# Minibinder changes against a fungal heterokaryon incompatibility protein

The target is a heterokaryon incompatibility protein-domain-containing protein from Sordariales, possibly a single domain of it.

Target sequence: MSQYKYSPLKSDSSIRLITFDPSSTPDNSLLTIQLSEAQLSETGSFEALSYTWGDLSDKVPIKIGDQTLMITLNLKSFLKHLKANEATKDQASTYWADQICINQDDIPERNCQVALMAAIYSKSCRTLVWLGEQSPLEAAALELLQDIDMLGFTRDHPVHLALPRVVEVIEARIGE

Starting binder: DERRFRIKNSNFSVDLTLDDLRDFLDSTSSRRSIRANAPALLRILAAIARVLRRTDRGKPRFDRILRRFFEIVFDR

This is the structural model for those sequences.
């Protein structure tokens, strides 16, 4: 299987975007993505991915068409979870991730794309922040934030009315 | 206008904004819970900081959020 070779971006304001291959098999199959190119000003909705690259010695393969790209294990885990979420929702999404969407071996392109990053994140409809595999402390903190959101907190609605419930959830999750 | 984040791990997903974080930290009844969960909350805040380093929005608001977090954690 040959190594993926990037085509040059058409302009300094173009970005690559990730979609999952709808024909790929679920679970345990090699993760397969598609890359497309768009002018940043003309992109549709996409979500920007944020994650730590992790240990660069732990690179693993993904497929782009019939070619292979090596990425860090943490990013592959993130993409697998996003693909599983799409299958559950029966709804496709579009993503941007610097490790994949930027040709890291092309120094001029990398410099140009790094300069564009503020605009890329601003144009995205949302930033997805991957914390890696769950830990008990992270689970408790994430549930606390979710409970606040589910209670519909606003500046006009006092959060302290909901907080005893929130504290109870956190203490149950991390105190044990 | 407001930067939207979706914070994820293998089992959870929550949507929030910087205003949500500020409002959570401004609640006086959450101070004990914040101290008890400080390591996990710090990891979430660090992850958001990594995003904001690459944008031109949200940095001053996030700086105030971090200052409030550390005031709560270290105000015995």
């Amino acid at each position: 299987m040959s190594q993926y070779k990037y085509s040059p971006l058409k302009s300094d304001s173009s970005i690559r975007l990730i979609t999952f291959d709808p024909s790929s098999t679920p679970d345990n199959s090699l993760l397969t993505i598609q890359l497309s190119e768009a002018q940043l000003s003309e992109t549709g909705s996409f979500e920007a991915l944020s994650y730590t690259w992790g240990d660069l010695s732990d690179k693993v393969p993904i497929k782009i068409g019939d070619q292979t790209l090596m990425i860090t294990l943490n990013l592959k885990s993130f993409l697998k979870h996003l693909k599983a979420n799409e299958a559950t929702k029966d709804q496709a999404s579009t993503y941007w991730a610097d490790q994949i969407c930027i040709n890291q071996d092309d120094i001029p392109e990398r410099n140009c794309q790094v300069a564009l990053m503020a605009a890329i994140y601003s144009k995205s409809c949302r930033t997805l922040v991957w914390l890696g595999e769950q830990s008990p402390l992270e689970a408790a903190a994430l549930e606390l934030l979710q409970d606040i959101d589910m209670l519909g907190f606003t500046r006009d609605h006092p959060v302290h009315l909901a907080l005893p419930r929130v504290v109870e959830v956190i203490e149950a999750r991390i105190g044990e | 206008d407001e930067r939207r984040f979706r914070i994820k791990n293998s089992n959870f997903s929550v949507d929030l904004t910087l205003d949500d974080l500020r409002d959570f930290l401004d609640s006086t009844s959450s101070r004990r819970s914040i101290r008890a969960n400080a390591p996990a909350l710090l990891r979430i805040l660090a992850a958001i900081a990594r995003v904001l380093r690459r944008t031109d929005r949200g940095k001053p608001r996030f700086d105030r959020i971090l200052r409030r977090f550390f005031e709560i954690v270290f105000d015995r």

None of these binders has been made or assayed, and every structure and binding effect is a prediction.

Candidate 1. The binder takes valine in place of Ile7, methionine in place of Asn11 and tyrosine in place of Val51. On the target, Ile7 touches Val129 and Leu131, Asn11 hydrogen-bonds to Gln134, and Val51 meets Tyr121 and Thr127. Predicted affinity falls, and no reliable pose emerges. Crowding by the tyrosine and the missing hydrogen bond are both possible causes.

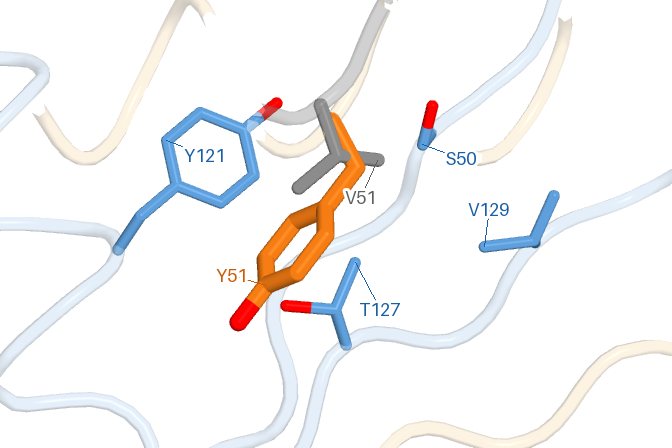
Tyrosine in place of Val51, overlaid on the parent pose by target Tyr121 and Thr127, with the old side chain gray, the new one orange and target residues blue. The close-ups each come from a single predicted structure, whose polar contacts are dashed; some don't hold up in repeat predictions, and the text doesn't count them.

Candidate 2. Alanine goes in place of Asn9, a first-strand residue lying against target Gln134 and Leu142. Predicted affinity is about the same, and the parent sequence stays. Ala9 only grazes the target, but the binder shifts and its Leu42, Arg53 and Leu66 reach target Val166, Arg173 and Ile170. The asparagine appears dispensable.

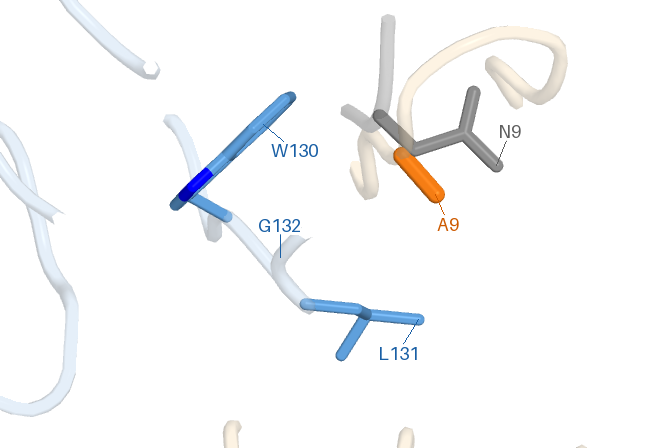
Alanine in place of Asn9 near target Trp130, Leu131 and Gly132, with the parent overlaid on the new pose.

Candidate 3. The changes are leucine in place of Ile7, lysine in place of Leu16 and tyrosine in place of Phe24. The old residues cover target Val129 and Leu131, Leu145, and Leu144 and Ile148, respectively. The modelled interaction gets much weaker, leaving the placement uncertain. A charge and a hydroxyl may be poorly suited to this greasy surface.

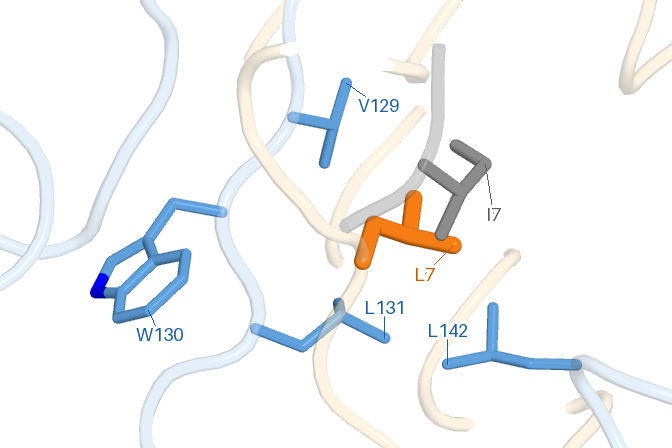
Leucine in place of Ile7, overlaid on the parent pose by target Val129, Leu131 and Leu142.

Candidate 4. This has glutamate in place of Arg6, alanine in place of Leu16 and glycine in place of Ala47. Arg6 lies on target Arg126 and Leu128, near Lys89, and pairs its backbone with the target strand. Leu16 touches target Leu145, while Ala47 skims Val129 and Leu131. The predicted loss is large, with no dependable pose. Glutamate should suit the positive neighbors, but lost packing or a helix loosened by glycine could outweigh that.

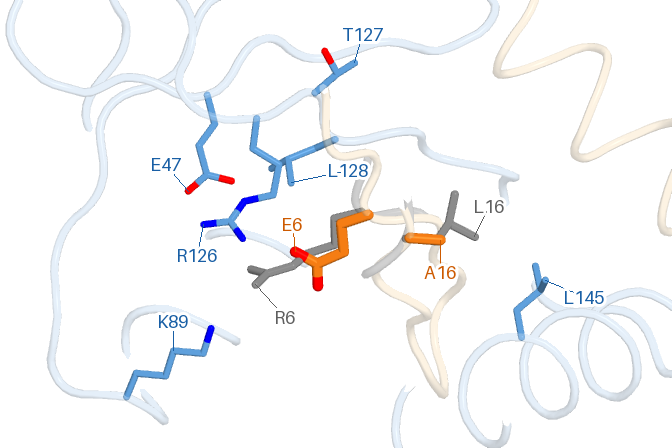
Glutamate in place of Arg6 and alanine in place of Leu16, overlaid on the parent pose by target Lys89, Arg126 and Leu145.

Candidate 5. Methionine goes in place of both Phe5 and Arg43, and valine in place of Phe24. Phe5 rests on target Thr127 and Phe24 on Leu144 and Ile148. Arg43 forms a salt bridge with target Glu138 and bonds to the Leu131 backbone. By the model, this candidate is far less likely to bind and cannot be placed securely. Losing both rings and the charge pair may remove too much support.

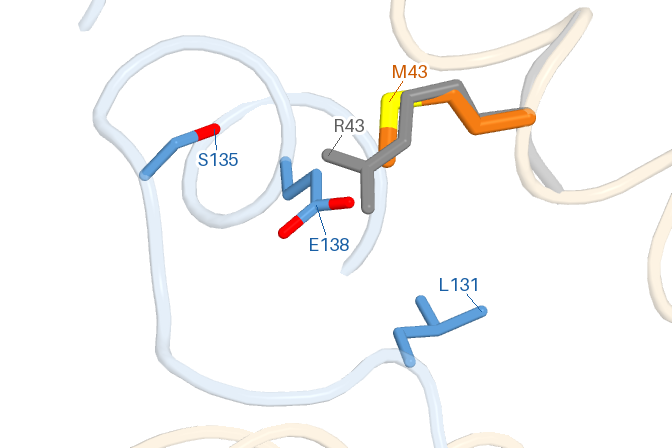
Methionine in place of Arg43, overlaid on the parent pose by target Leu131 and Glu138.

Candidate 6. The binder carries methionine in place of Phe5, alanine in place of Ser10 and leucine in place of Phe12. On the target, Phe5 touches Thr127, Ser10 hydrogen-bonds to Glu133 and Gln134, and Phe12 meets Gln134, Leu142 and Glu143. Predicted affinity decreases sharply, and the pose is unresolved. The missing serine hydroxyl could matter, as could Met5, which candidate 5 shares.

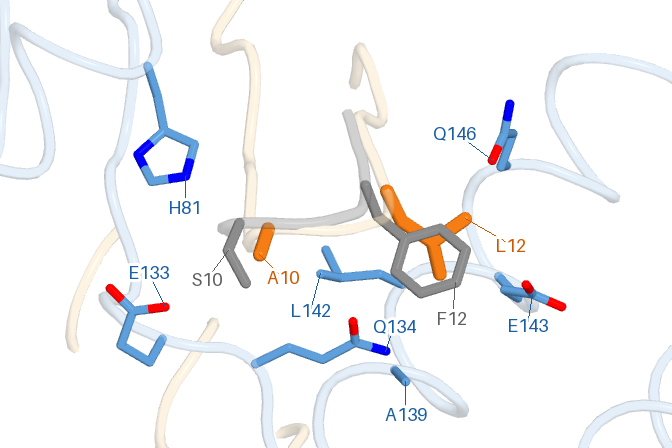
Leucine in place of Phe12 and alanine in place of Ser10, overlaid on the parent pose by target Glu133, Gln134 and Leu142.

Candidate 7. The one change is tyrosine in place of Leu41, which sits on the second helix against target Ala141. Predicted affinity decreases, and no trustworthy pose is found. The space between the helices probably suits leucine better than a long ring with a polar tip.

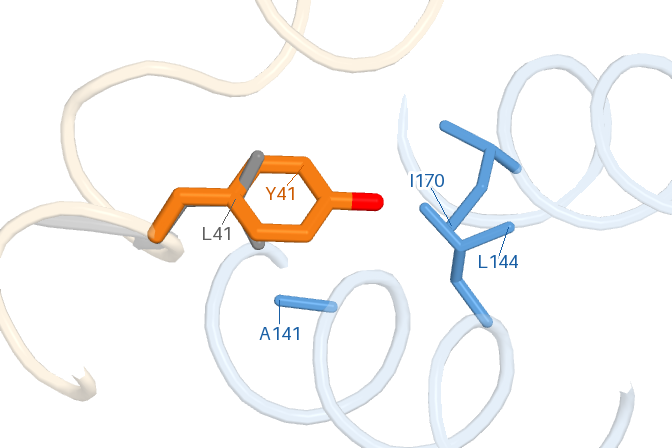
Tyrosine in place of Leu41, overlaid on the parent pose by target Ala141, Leu144 and Ile170.

Candidate 8. This has isoleucine in place of Lys8 and alanine in place of both Asn9 and Ser29. Lys8 bonds through its backbone to target Val129 and Leu131, Asn9 touches Gln134 and Leu142, and Ser29 brushes Val167. The predicted gain is large, and this becomes the parent sequence. Ile8 keeps the strand pairing and adds packing on target His81, Leu128 and Trp130. Binder Asp15 gains a salt bridge to target Arg126, while Arg50 leaves Thr52. Since Ala9 alone was neutral and Ala29 has no lasting contact, nonpolar packing at position 8 is a plausible cause, though it is not tested alone.

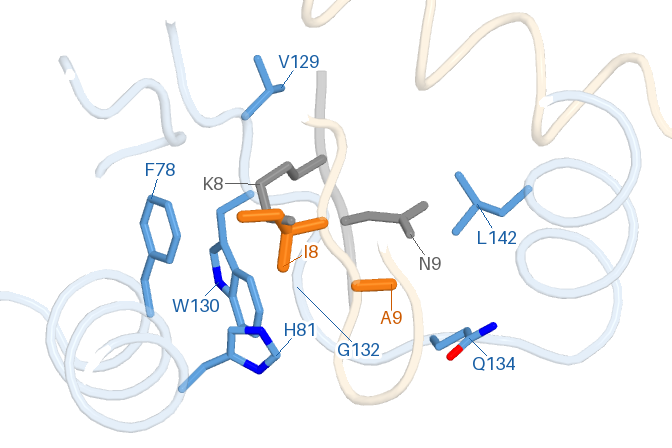
Isoleucine in place of Lys8 and alanine in place of Asn9, near target His81, Trp130 and Gly132.

Candidate 9. The changes are proline in place of Phe5, glutamate in place of Asp15 and methionine in place of Arg68. Phe5 touches target Thr127, Asp15 pairs with Arg126, and Arg68 has no regular partner. Predicted affinity falls steeply, without a credible pose. Glutamate preserves the charge, whereas proline may distort the strand that pairs with the target.

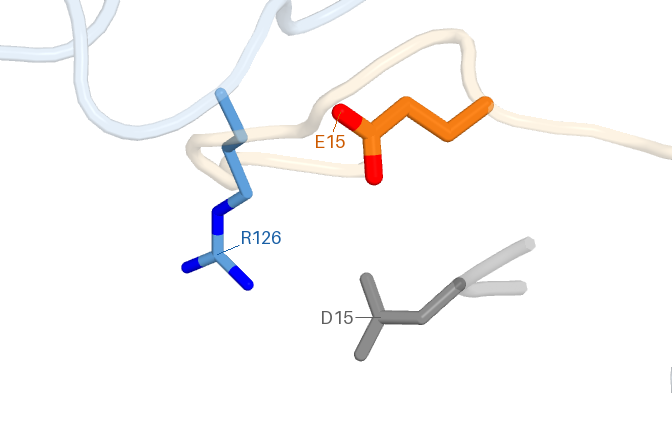
Glutamate in place of Asp15, overlaid on the parent pose by target Arg126.

Candidate 10. The binder takes valine in place of Ile7, leucine in place of Ile8 and arginine in place of Asp23. Ile7 touches target Val129 and Leu131, Ile8 covers His81, Leu128 and Trp130, and Asp23 makes no sustained contact. Predicted affinity rises, and all three changes enter the parent sequence. In a shifted pose, Leu8 meets target Phe78 and Trp130, Val7 retains Leu131, and binder Arg50 regains Thr52. Arg23 stays off the interface. Leucine may fit the aromatic patch better, but the effects cannot be separated.

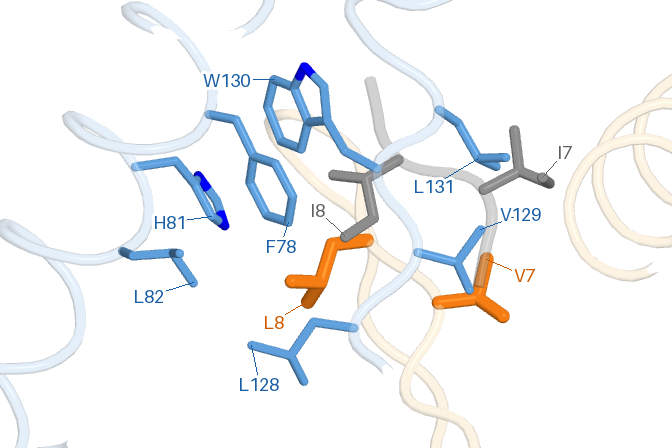
Leucine in place of Ile8 and valine in place of Ile7, near target Phe78, Trp130 and Leu131.

Candidate 11. Leucine goes in place of Val51, on the second helix against target Tyr121 and Thr127. The modelled interaction gets weaker. Leu51 also reaches target Ser50, but the pose moves and binder Arg3 loses its hydrogen bond to the Tyr121 backbone, although other contacts form. Extra bulk may displace the helix, which would also fit the tyrosine in candidate 1.

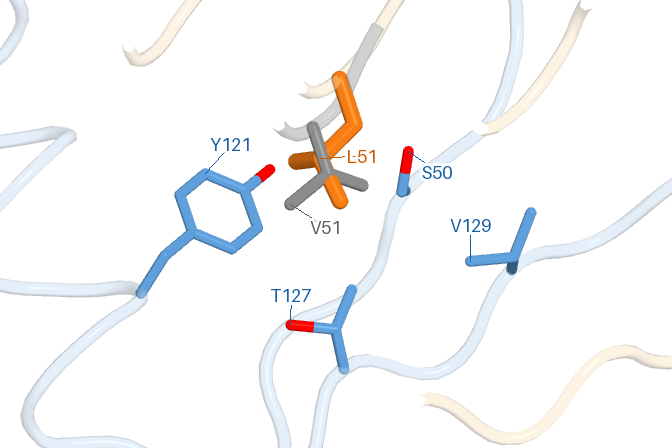
Leucine in place of Val51, beside target Ser50, Tyr121 and Thr127.

Candidate 12. This has tyrosine in place of Arg50, which lies along target Tyr51 and Thr52. A large predicted loss follows. Tyr50 only skims target Ser50 and Asp98, the pose shifts, and binder Arg54 loses a salt bridge to Asp98. A flexible, positive side chain may suit this polar edge, though the lost contacts may not be the whole explanation.

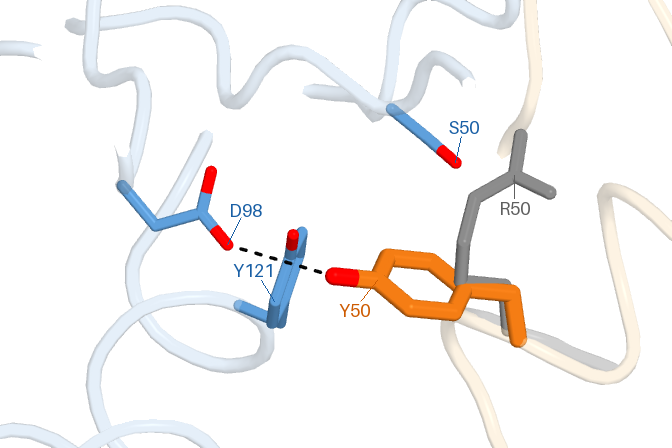
Tyrosine in place of Arg50 near target Ser50 and Asp98, with the parent overlaid on the new pose.

Candidate 13. The changes are asparagine in place of Arg3, aspartate in place of Phe5 and threonine in place of Asp63. Arg3 bonds to the backbone of target Tyr121, Phe5 touches Thr127, and Asp63 has no steady partner. The model makes binding much less likely and gives no firm pose. Asparagine may be too short, and aspartate puts charge where a ring packed.

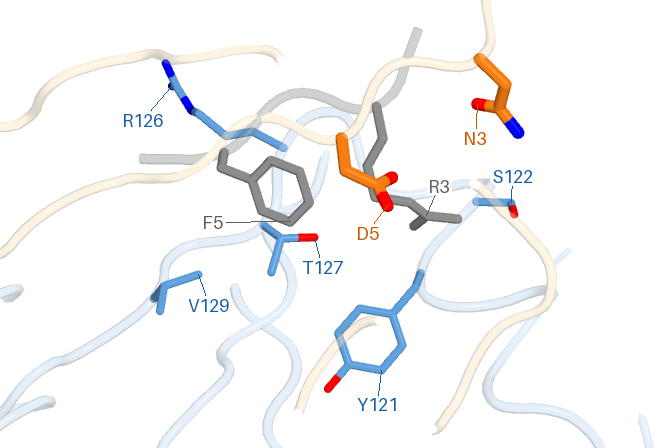
Asparagine in place of Arg3 and aspartate in place of Phe5, overlaid on the parent pose by target Tyr121 and Thr127.

Candidate 14. The binder carries serine in place of Arg4, tyrosine in place of Leu42 and leucine in place of Arg50. Arg4 pairs its backbone with target Thr127, near the positive Arg126. Leu42 grazes target Ala141 and Leu163, and Arg50 touches Tyr51 and Thr52. Predicted affinity decreases greatly, and the placement is unclear. Losing Arg50 could contribute, as in candidate 12.

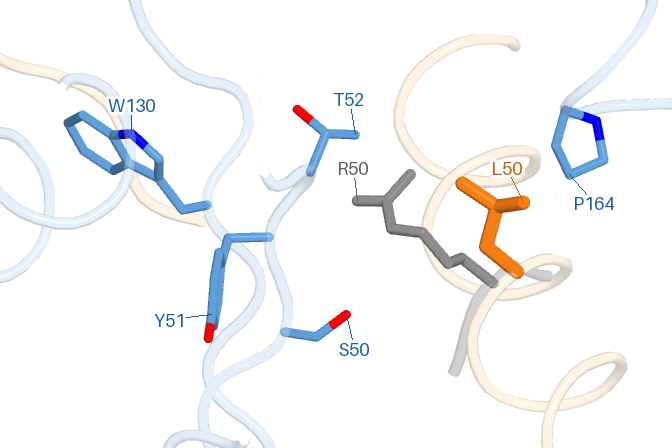
Leucine in place of Arg50, overlaid on the parent pose by target Tyr51 and Thr52.

Candidate 15. This has lysine in place of Arg4, glutamine in place of Ala38 and phenylalanine in place of Asp56. Arg4 pairs with target Thr127, Ala38 has no regular contact, and Asp56 brushes Ala118. The modelled interaction gets far weaker, with no reliable pose. The old contacts do not explain this.

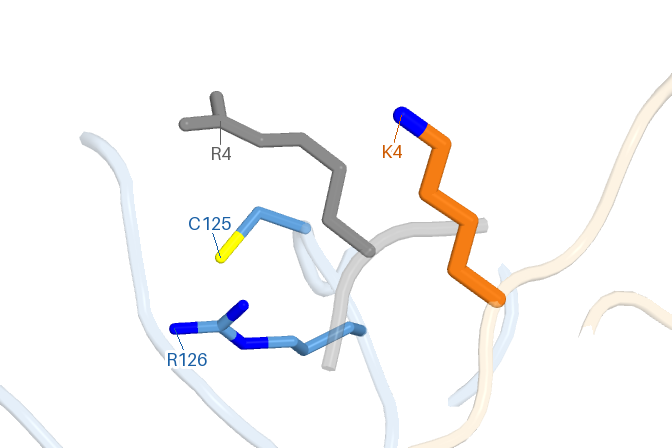
Lysine in place of Arg4, near target Cys125 and Arg126.

Candidate 16. The changes are tryptophan in place of Arg4, valine in place of Leu42 and leucine in place of Phe74. Arg4 pairs with target Thr127, Leu42 lightly meets Ala141 and Leu163, and Phe74 has no lasting partner. Predicted affinity falls sharply, and the pose is uncertain. All three candidates replacing Arg4 lose, but each has other changes that could disturb the binder's fold.

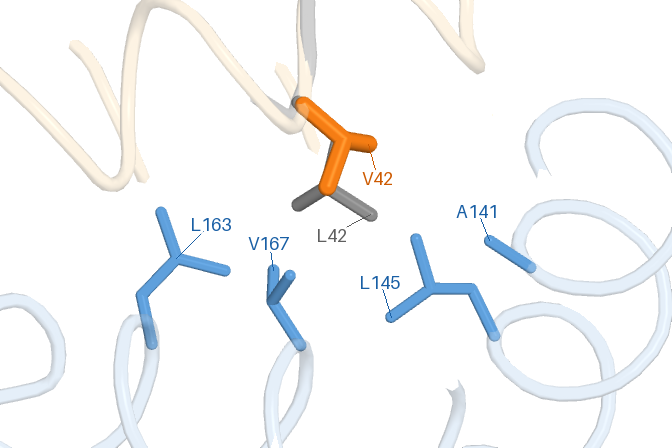
Valine in place of Leu42, overlaid on the parent pose by target Ala141 and Leu163.

Candidate 17. Alanine goes in place of Phe12, a second-strand residue that has no steady target contact in the current parent sequence. Predicted affinity increases, and the change is carried forward. Ala12 settles on target Ala139 and Leu142. As the pose shifts, binder Val7 reaches target Leu142, and Ala9 reaches Leu131 and Glu138, while Arg50 and Arg54 release Thr52 and Asp98. Removing the ring probably lets the hairpin sit closer to the target helix.

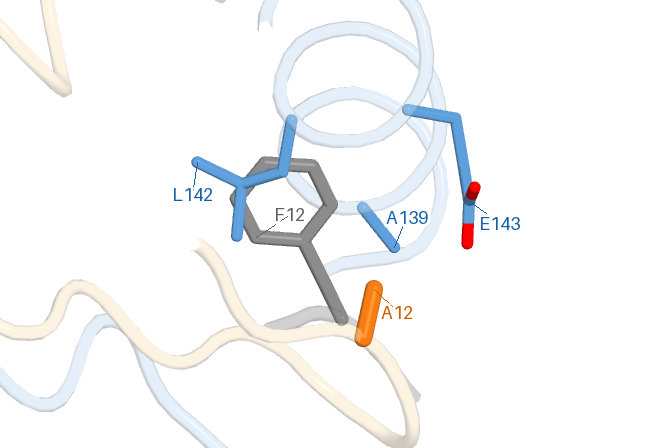
Alanine in place of Phe12 near target Ala139 and Leu142, with the parent overlaid on the new pose.

Candidate 18. The binder takes isoleucine in place of Ala9 and valine in place of both Ala40 and Arg54. On the target, Ala9 touches Leu131, Glu138 and Ala139, Ala40 meets Leu137 and Glu138, and Arg54 lies on Tyr121. The result is a large predicted loss. All three new residues still pack, but the pose moves and binder Ser10 loses its hydrogen bonds to target Glu133 and Ser135. Added bulk at position 9 or 40 may push that loop away.

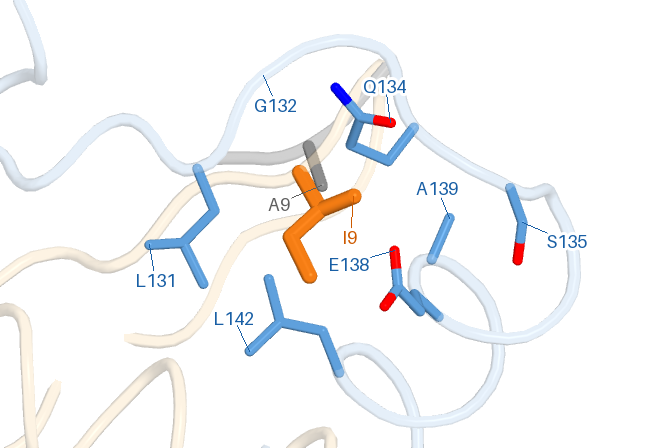
Isoleucine in place of Ala9, near target Leu131, Glu138 and Leu142.

Candidate 17 is the best overall, with a confidently modelled interface and much higher predicted affinity than the start. It carries Val7, Leu8, Ala9, Ala12, Arg23 and Ala29.

Final binder: DERRFRVLASNASVDLTLDDLRRFLDSTASRRSIRANAPALLRILAAIARVLRRTDRGKPRFDRILRRFFEIVFDR

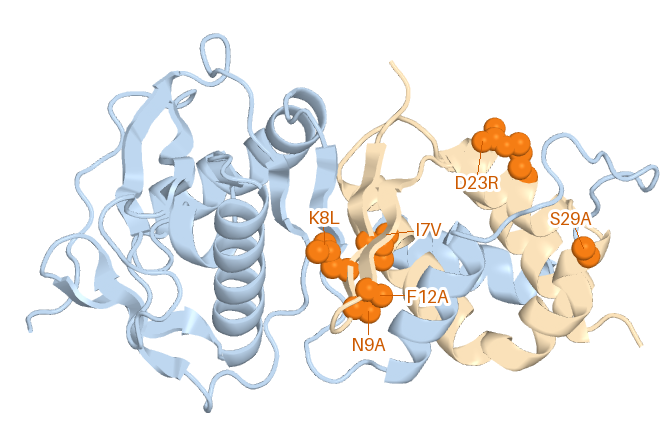
The final complex, with the target pale blue, the binder pale orange and side chains that differ from the start as orange spheres.

The predictions favor a binder whose first strand pairs through residues 4, 6 and 8 with target Thr127, Val129 and Leu131. They favor a nonpolar residue at binder position 8 against target Phe78 and Trp130, valine at 7, and small residues at 9 and 12 against the target helix around Ala139 and Leu142. Binder Phe5, Phe24, Leu41 and Ile44 supply further packing. The polar anchors are binder Arg3 and Ser10, which hydrogen-bond to the target, and Asp15 and Arg43, which pair with target Arg126 and Glu138.

Single changes argue against tyrosine at binder position 41 or 50 and against enlarging Val51. Combined changes suggest, less firmly, avoiding replacements of Arg4, Phe5, Leu16 or Phe24, and extra bulk that displaces the Ser10 loop.